Mutants of a nanobody designed against PhoU

The target was the phosphate-specific transport system accessory protein PhoU, from Verrucomicrobiota.

Target sequence: MTEPVHILGNFGNALRDARNTVLRMASIAEQNLEYSVRGLLTRNTDLCNEAIAEEDEVNQLERLIDADSFEILIRFNPVAGDLREVIAGMKVANNIERISDEAQNIARRARKVLKHPEIPEALLIEPVYEKAVSLFRDAMKAYAEGNTELAMSLYERDRDLDEAHSDVIRELSKGMDKESGRVKQMLHLIFMVRSLERVGDHAVNIGEDAVFLADAEDIRHLGHKRAAKRRRKKGSDATPPKTDSDPAV

Starting nanobody, numbered sequentially along the chain: EVQLVESGGGVVQPGGSLRLSCAASGFAVRRAFLYWYRQAAGIERELIASITLYGNTNYVDSVKGRFTISRDNSENTMYLQMNSLRAEDTGLYYCTAAVAYEDSRGRLRLGEYWGQGTLVTVSS

Here is the predicted structure of the unmutated complex.
């Protein structure tokens, strides 16, 4: 006996399954990022190897999302907001794969550092990692919950990550001046911090995909043809978003 | 002000045990890489044990199985338990810490700090 088929039921199930696959990709990518950094900081090569090996599953899941999304487009011909939802899912999956690829890069660099004696400069990786993973978690939360305010917060926080990246480069450069025998390990740490900065960039892209999806909901609700004439012009009334500047106290 | 203060050194017979303590102030040991070094007379300091942020430990071969590094985050103290002591373990023992911190301007920095050392003598 075949499963009962309703066009709306089959389409809804397909969208839900694709969304669940995206969320699974994100969970694995976050674990790979954690293992790559924890492998460095605990000097545990097995954690690094696990992060590298798990990248294959992330790649397989991205291909599955692409294939399922293409099938949805062919079979259901979604339009307007539903089309945007399929597109957003594919874009988010691609950015998740890029984040997981950066985790693999970090793990490979960590293994090279671990072939040498401990260097205290490795400690600088952890605060950069915490900023990057916080961005990624909140980007995924914004996507999952349709929270555009959270998605917009990622821009300022990515600038904080950029500053932390610059600080670490400065500290590592001082170490190179003092200890020429450790230059190779410090260069690997520099590449790890750069990879973490790129995780932040991809997390911001996921936030933009979440806004794109939220706009799809607005388009569905507006429905029709009056949007151009009825657009609210909020010109100079709008208060700019708060920047990093703080009041003196 | 960052300070590391070692204690627990002394004279002990071969085969005996000692427990060294390193009390930290000015930073949290849970946020640091922590190390023990030793220096015998006329020899350069050697790293003998380390413990990471996540509590993983590492030892040089000459002390592996006999020495145990640990920390107590609530007491902000690091320890070195030394068992089956040998004459060649005699020396000055230092605790050290590496800490990533933000300075007053919000910039990430790496600090490296050393204690004064505590003497361990293994003799009959």
């Amino acid at each position: 006996m075949t499963e009962p088929v309703h066009i709306l039921g089959n389409f809804g199930n397909a969208l839900r399954d694709a969304r669940n696959t995206v969320l699974r990709m994100a969970s694995i990518a976050e674990q790979n990022l954690e293992y790559s950094v924890r492998g460095l900081l605990t000097r545990n090569t097995d954690l690094c190897n696990e992060a590298i090996a798990e990248e294959d599953e992330v790649n397989q899941l991205e291909r599955l999302i692409d294939a399922d999304s293409f099938e949805i487009l062919i079979r259901f011909n979604p339009v307007a907001g539903d089309l945007r939802e399929v597109i957003a899912g594919m874009k988010v999956a691609n950015n998740i794969e890029r984040i997981s690829d950066e985790a693999q890069n970090i793990a490979r660099r960590a293994r090279k550092v671990l072939k040498h004696p401990e260097i205290p400069e490795a400690l600088l990786i952890e605060p950069v990692y915490e900023k990057a993973v916080s961005l990624f978690r909140d980007a995924m939360k914004a996507y999952a919950e349709g929270n555009t305010e959270l998605a917009m917060s990622l821009y300022e926080r990515d600038r904080d990550l950029d500053e932390a990246h610059s600080d670490v480069i400065r500290e590592l450069s001082k170490g190179m001046d003092k200890e020429s025998g450790r230059v190779k390990q410090m260069l690997h740490l520099i590449f790890m911090v750069r990879s973490l900065e790129r995780v932040g960039d991809h997390a911001v892209n996921i936030g933009e995909d979440a806004v794109f999806l939220a706009d799809a909901e607005d388009i569905r609700h507006l429905g029709h043809k009056r949007a151009a004439k009825r657009r609210r012009k909020k010109g100079s009334d709008a208060t700019p978003p708060k920047t990093d500047s703080d009041p003196a106290v | 002000e960052v300070q590391l203060v070692e204690s627990g050194g002394g004279v002990v017979q071969p085969g005996g045990s000692l427990r060294l303590s390193c009390a930290a102030s000015g930073f949290a040991v849970r946020r640091a890489f922590l190390y023990w070094y030793r220096q015998a007379a006329g020899i350069e300091r050697e790293l003998i044990a380390s413990i990471t942020l996540y509590g993983n430990t590492n030892y040089v071969d000459s002390v592996k199985g006999r020495f145990t590094i640990s920390r107590d985050n609530s007491e902000n103290t690091m320890y070195l338990q030394m068992n089956s002591l040998r004459a060649e373990d005699t020396g000055l023992y230092y605790c050290t810490a590496a800490v990533a911190y933000e300075d007053s301007r919000g910039r990430l920095r790496l600090g490296e700090y050393w204690g004064q050392g505590t003497l361990v003598t293994v003799s009959s």

All structures and binding outcomes described here were predicted by computation, and none was measured.

Mutant 1. Tyr54→Phe removed a hydroxyl group from CDR2 of the binder. The starting sequence, which served as the first working design, could not be placed reliably on the target, so the tyrosine had no assignable partners. The mutation was predicted to be detrimental to binding and was set aside. The mutant's placement was also uncertain, leaving no contacts to explain the result.

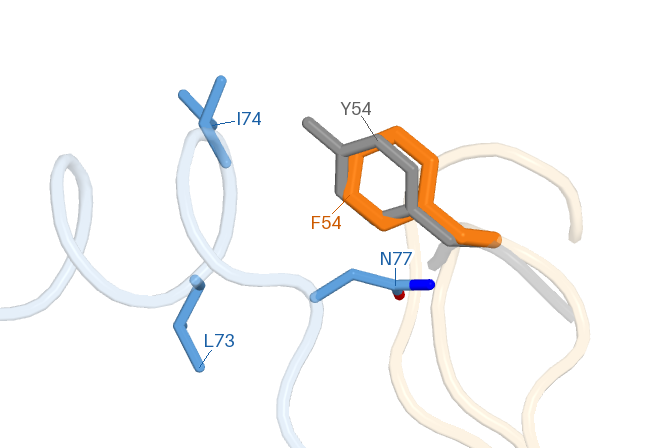
Tyr54→Phe with target Leu73, Ile74 and Asn77, the old binder laid onto the new pose, showing the old side chain in gray, the new one in orange and the target residues in blue. Each close-up shows one of several predicted models, with close polar atoms joined by dashes; some don't hold up in repeat predictions, and the text doesn't count them.

Mutant 2. Leu108→Asn put a polar amide in place of a hydrophobic side chain in binder CDR3, whose contacts were likewise undefined. It was expected to weaken binding, and the leucine stayed. A loss of nonpolar surface may have been responsible, but without a trustworthy pose for either design this remained conjecture.

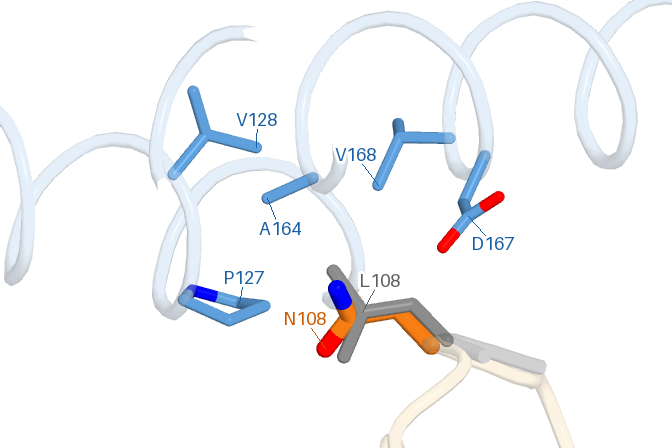
Leu108→Asn, shown with target Pro127, Val128, Ala164, Asp167 and Val168.

Mutant 3. Glu102→Phe exchanged an acidic CDR3 residue, again without assignable partners, for an aromatic one. With it installed, the nanobody was predicted to be a far superior binder, and it became the working design. The complex now had a well-defined pose, in which Phe102 lay against Pro127 and Lys131 on a target helix. A proline ring and the methylene chain of a lysine offer nonpolar surface, which probably suited a phenyl ring better than a carboxylate that is costly to remove from water.

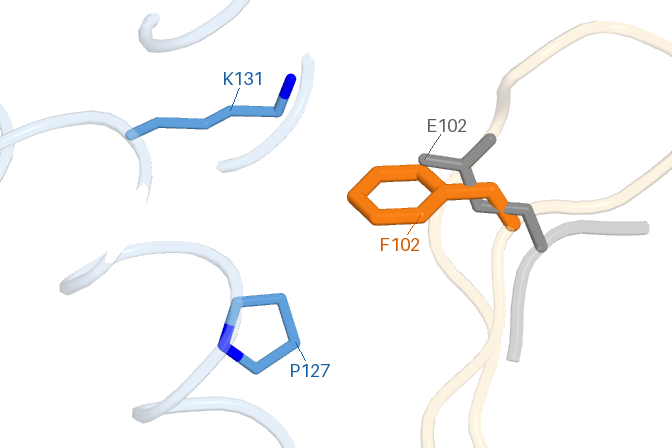
Glu102→Phe, shown with target Pro127 and Lys131.

Mutant 4. Phe33→His in CDR1 was combined with Leu108→Ile in CDR3. Binder Phe33 had rested on target Glu118 and Leu123, while Leu108 had touched target Leu124, Pro127 and Asp167 and hydrogen-bonded to Asp167 through its own backbone. Relative to the working design, the pair was judged likely to be detrimental to binding, and neither mutation was kept. His33 retained only Leu123. Ile108 preserved the backbone bond but packed against Pro127, Ala164 and Val168. Elsewhere, binder Tyr35 gained packing and a hydrogen bond with target Glu118, and binder Glu112 met target Pro120. However, binder Ala100 and Leu110 parted from target Leu124 and Leu123, respectively, and binder Arg107 lost its salt bridge to Asp167. Poorer coverage of the target leucines may have outweighed the gains, although this mutant could not apportion the effect between its mutations.

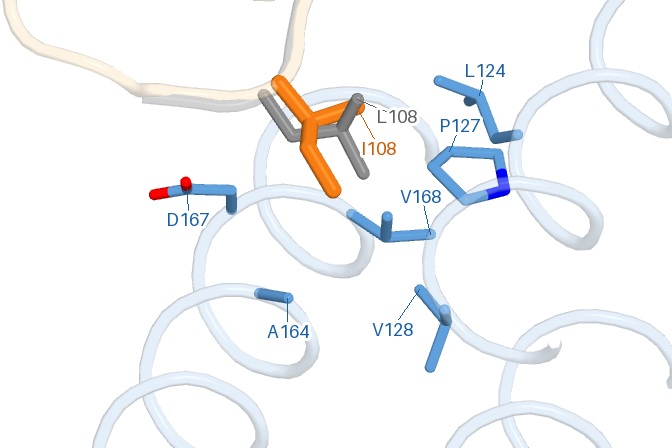
Leu108→Ile, shown with target Leu124, Pro127, Val128, Ala164, Asp167 and Val168.

Mutant 5. Ala28→Thr and Phe33→Ile were made together in CDR1. Binder Ala28 had no persistent contact with the target, whereas Phe33 lay against target Glu118 and Leu123. The pair was expected to improve binding, and both mutations were carried forward. Thr28 also lacked a lasting partner, and Ile33 kept the contact with Leu123, which binder Leu53 now reached as well. Binder Glu112 was no longer close to the like-charged target Glu121. A compact aliphatic residue at position 33 may have let the loops settle around Leu123 better than either ring did, but neither mutation was tested alone.

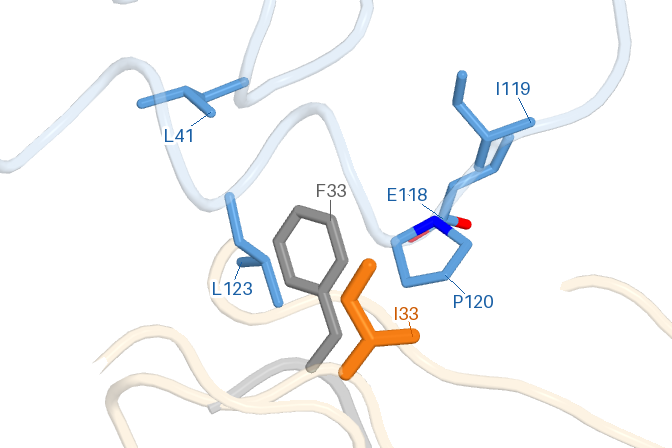
Phe33→Ile, shown with target Leu41, Glu118, Ile119, Pro120 and Leu123.

Mutant 6. Leu110→Lys introduced a positive charge into CDR3. The leucine had nestled among target Pro120, Glu121, Leu123 and Leu124, with its backbone hydrogen-bonded to target Glu171. Carrying the lysine, the nanobody was predicted to be a far inferior binder, and the mutation was dropped. The modelled binder took a different pose, in which Lys110 touched target Ile74 and Asn77 and hydrogen-bonded to Asn77 and to the backbone of Leu73 and Ile74. The original, largely nonpolar seat presumably could not accommodate a charged group, even with Glu121 nearby.

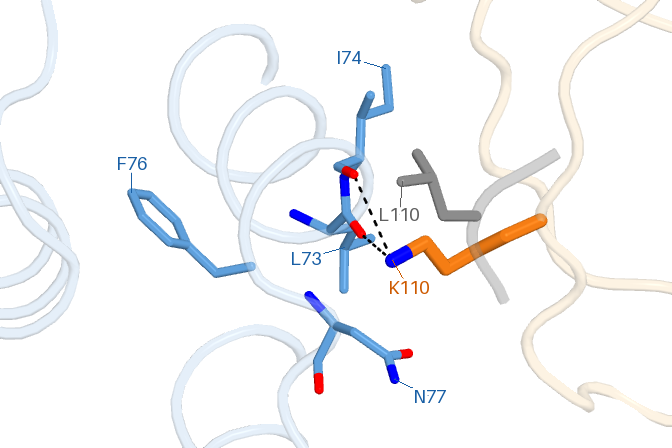
Leu110→Lys, with the old binder laid onto the new pose, shown with target Leu73, Ile74, Phe76 and Asn77.

Mutant 7. Leu108→Ile was next made alone, replacing the CDR3 side chain that lay across target Leu124, Pro127 and Asp167. It was computed to be strongly detrimental to binding relative to the working design, which was retained. As before, Ile108 held the backbone hydrogen bond to Asp167 and the contact with Pro127, but traded its other packing for target Ala164 and Val168. Binder Phe102 lost touch with Pro127, and binder Arg107 lost a salt bridge to target Glu163. Leucine and isoleucine are alike in size and hydrophobicity, so shape was the likely cause: branching next to the backbone appeared to redirect the side chain and disturb the rest of the loop.

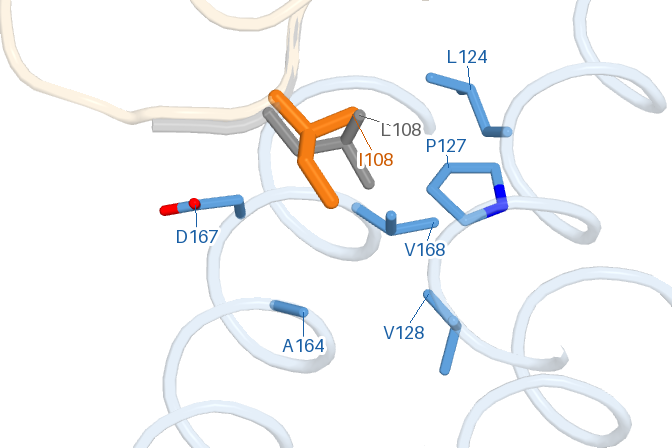
Leu108→Ile, shown with target Leu124, Pro127, Val128, Ala164, Asp167 and Val168.

Mutant 8. Thr52→Asn altered a CDR2 residue that had only grazed Glu118, in a loop of the target. The mutation was expected to improve binding and entered the working design. Asn52 packed against Glu118 and hydrogen-bonded to it, although binder Tyr54 lost its hydrogen bond to target Glu126. An asparagine amide reaches farther than a threonine hydroxyl, which probably brought a donor within range of the carboxylate.

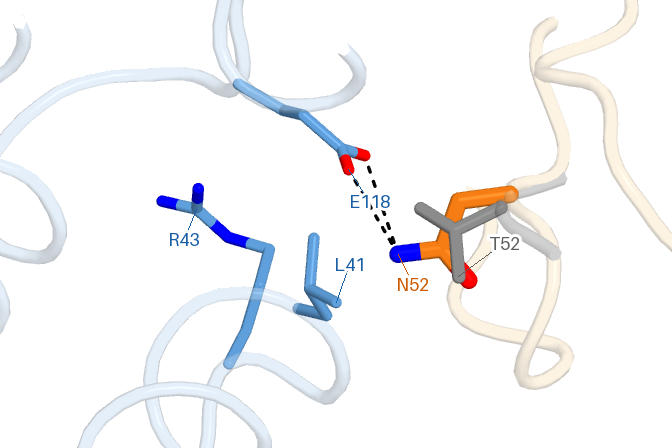
Thr52→Asn, shown with target Leu41, Arg43 and Glu118.

Mutant 9. Arg31→His replaced a CDR1 residue that had formed salt bridges with target Glu126 and Asp246. With histidine in place, the nanobody was predicted to be a roughly equivalent binder, and the working design kept its arginine. His31 made only glancing contact with target Leu123. The lost salt bridges may have been worth little, as is common when water competes for the charged groups.

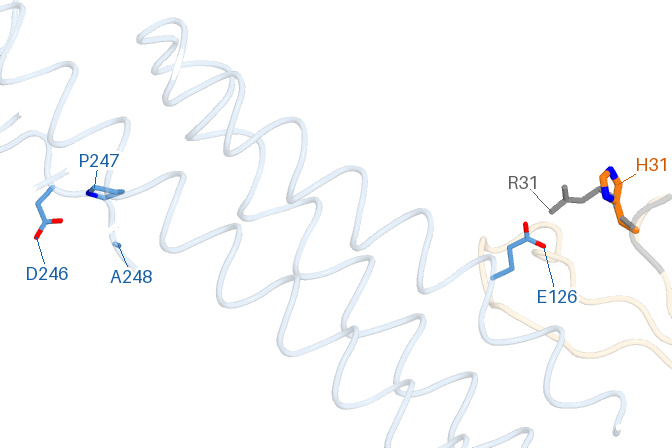
Arg31→His, shown with target Glu126, Asp246, Pro247 and Ala248.

Mutant 10. Leu53→Pro changed the CDR2 residue that leaned on target Leu123. It was judged likely to be beneficial for binding and was adopted. Pro53 kept the same partner, and the gains appeared around it. Binder Asn52 hydrogen-bonded to the backbone of target Leu41, binder Tyr54 recovered its bond to target Glu126, and binder Arg31 formed a salt bridge with target Glu130. Because proline restricts the backbone, it may have held the loop in a shape that aligned neighboring polar groups with their partners.

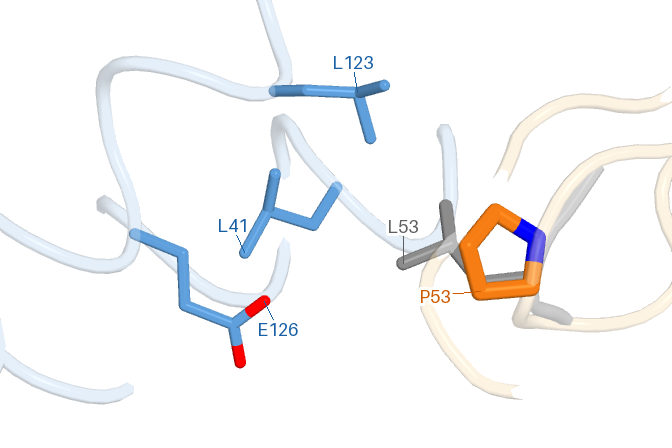
Leu53→Pro, shown with target Leu41, Leu123 and Glu126.

Mutant 11. Leu108→Phe enlarged the CDR3 residue that contacted target Leu124, Pro127 and Asp167, and whose backbone by now hydrogen-bonded to Asp167 and Arg170. The mutation was expected to weaken binding greatly and was not kept. Phe108 preserved all these contacts and added target Val168. However, binder Ala100 and Leu110 both came away from Leu124, and the salt bridge from binder Arg31 to target Glu130 disappeared. The ring probably acted as a wedge, gaining contact for itself at its neighbors' expense. Together with the asparagine and isoleucine mutants, this suggested a site matched to leucine in polarity, shape and size.

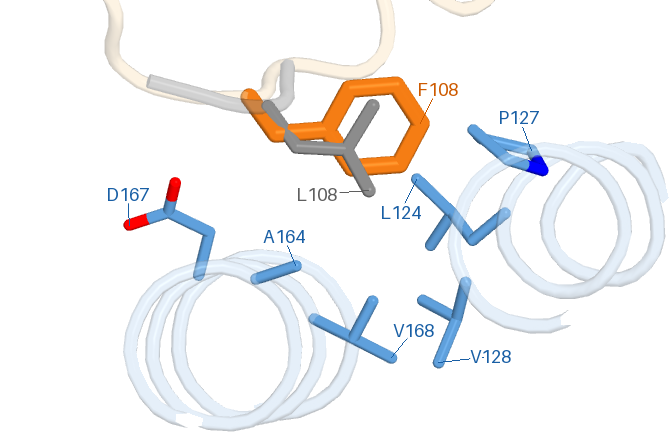
Leu108→Phe, shown with target Leu124, Pro127, Val128, Ala164, Asp167 and Val168.

Mutant 12. Asn56→Leu put a hydrocarbon in place of a CDR2 amide that had rested against Arg43, in a target loop. The resulting nanobody was predicted to be about as good a binder as the working design, which stayed unchanged. Leu56 rested against Arg43 too. The contact apparently needed no amide chemistry, so a nonpolar side chain of similar shape could serve.

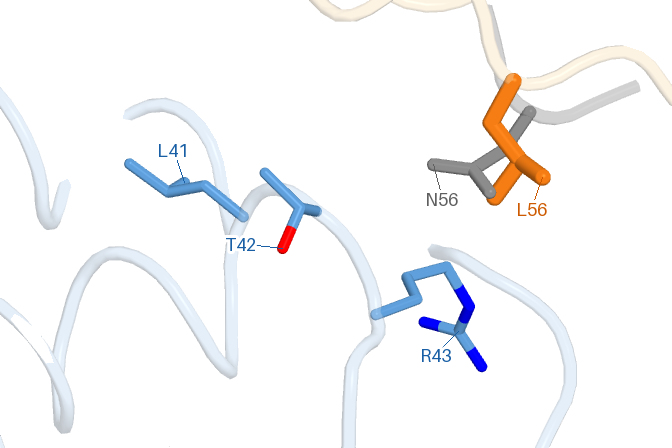
Asn56→Leu, shown with target Leu41, Thr42 and Arg43.

Mutant 13. Tyr35→Met replaced a CDR1 aromatic residue that had just brushed target Pro120. Relative to the working design it was predicted to be detrimental to binding, and the tyrosine was retained. Met35 made no sustained contact with the target. So small a change in contacts did not explain the outcome, though the ring may have supported the binder's own loops in a way that flexible methionine could not.

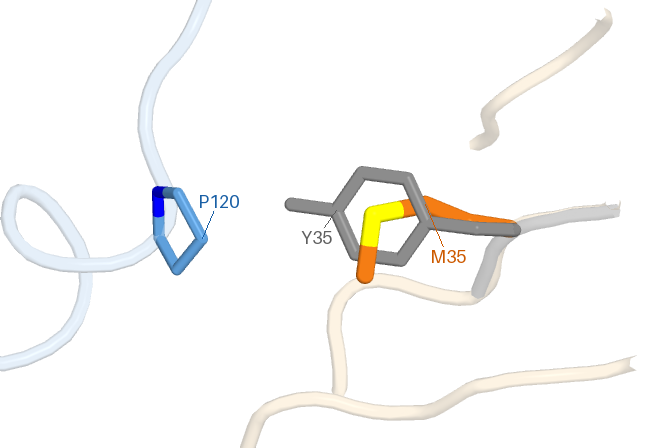
Tyr35→Met, shown with target Pro120.

Mutant 14. Arg109→Thr removed a positive charge in CDR3 that had stood near target Arg170 and Lys174. It was expected to leave binding much as it was, and it was not adopted. Thr109 lightly touched target Leu124 and Glu171, while binder Arg107 lost both its packing and its salt bridge with target Asp167. Any relief from repulsion may have been offset by that loss.

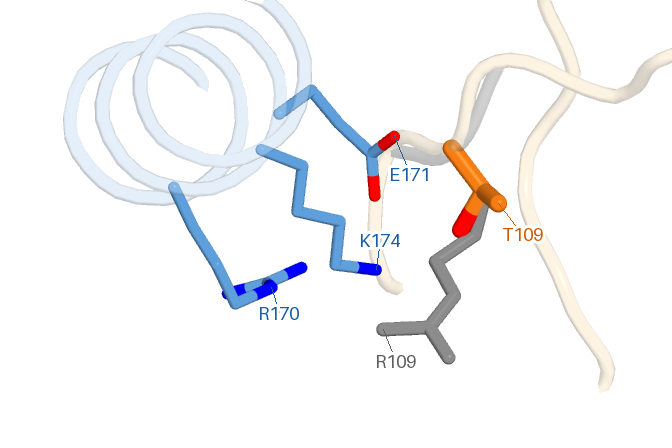
Arg109→Thr, shown with target Arg170, Glu171 and Lys174.

The best design overall was mutant 10, which carried Ala28→Thr, Phe33→Ile, Thr52→Asn, Leu53→Pro and Glu102→Phe. It was predicted to bind far better than the starting nanobody, and its interface was modelled with confidence.

Final sequence: EVQLVESGGGVVQPGGSLRLSCAASGFTVRRAILYWYRQAAGIERELIASINPYGNTNYVDSVKGRFTISRDNSENTMYLQMNSLRAEDTGLYYCTAAVAYFDSRGRLRLGEYWGQGTLVTVSS

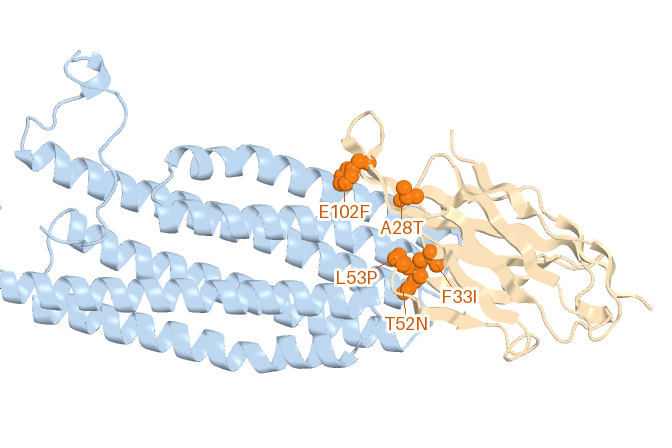
The whole final complex, with the target in pale blue, the binder in pale orange and the side chains that differ from the start as orange spheres.

The predictions favored a binder that covered the target's helical patch of Pro120, Leu123, Leu124 and Pro127 with closely fitting nonpolar side chains. CDR3 carried much of this interface, through phenylalanine at 102 and leucines at 108 and 110, with Ala100 alongside. Isoleucine at 33, tested only together with Thr28, and proline at 53 completed the cover around target Leu123.

Around this core, the predictions favored hydrogen-bond donors facing acidic target residues, chiefly binder Asn52 at target Glu118, with binder Tyr54 reaching target Glu126. They also preferred tyrosine to methionine at binder position 35, whereas positions 31, 56 and 109 each tolerated the one substitution tried. The choices to avoid, on the computed evidence, were a charged residue on the nonpolar patch, as with glutamate at 102 or lysine at 110, and a polar, β-branched or aromatic replacement for the binder's Leu108.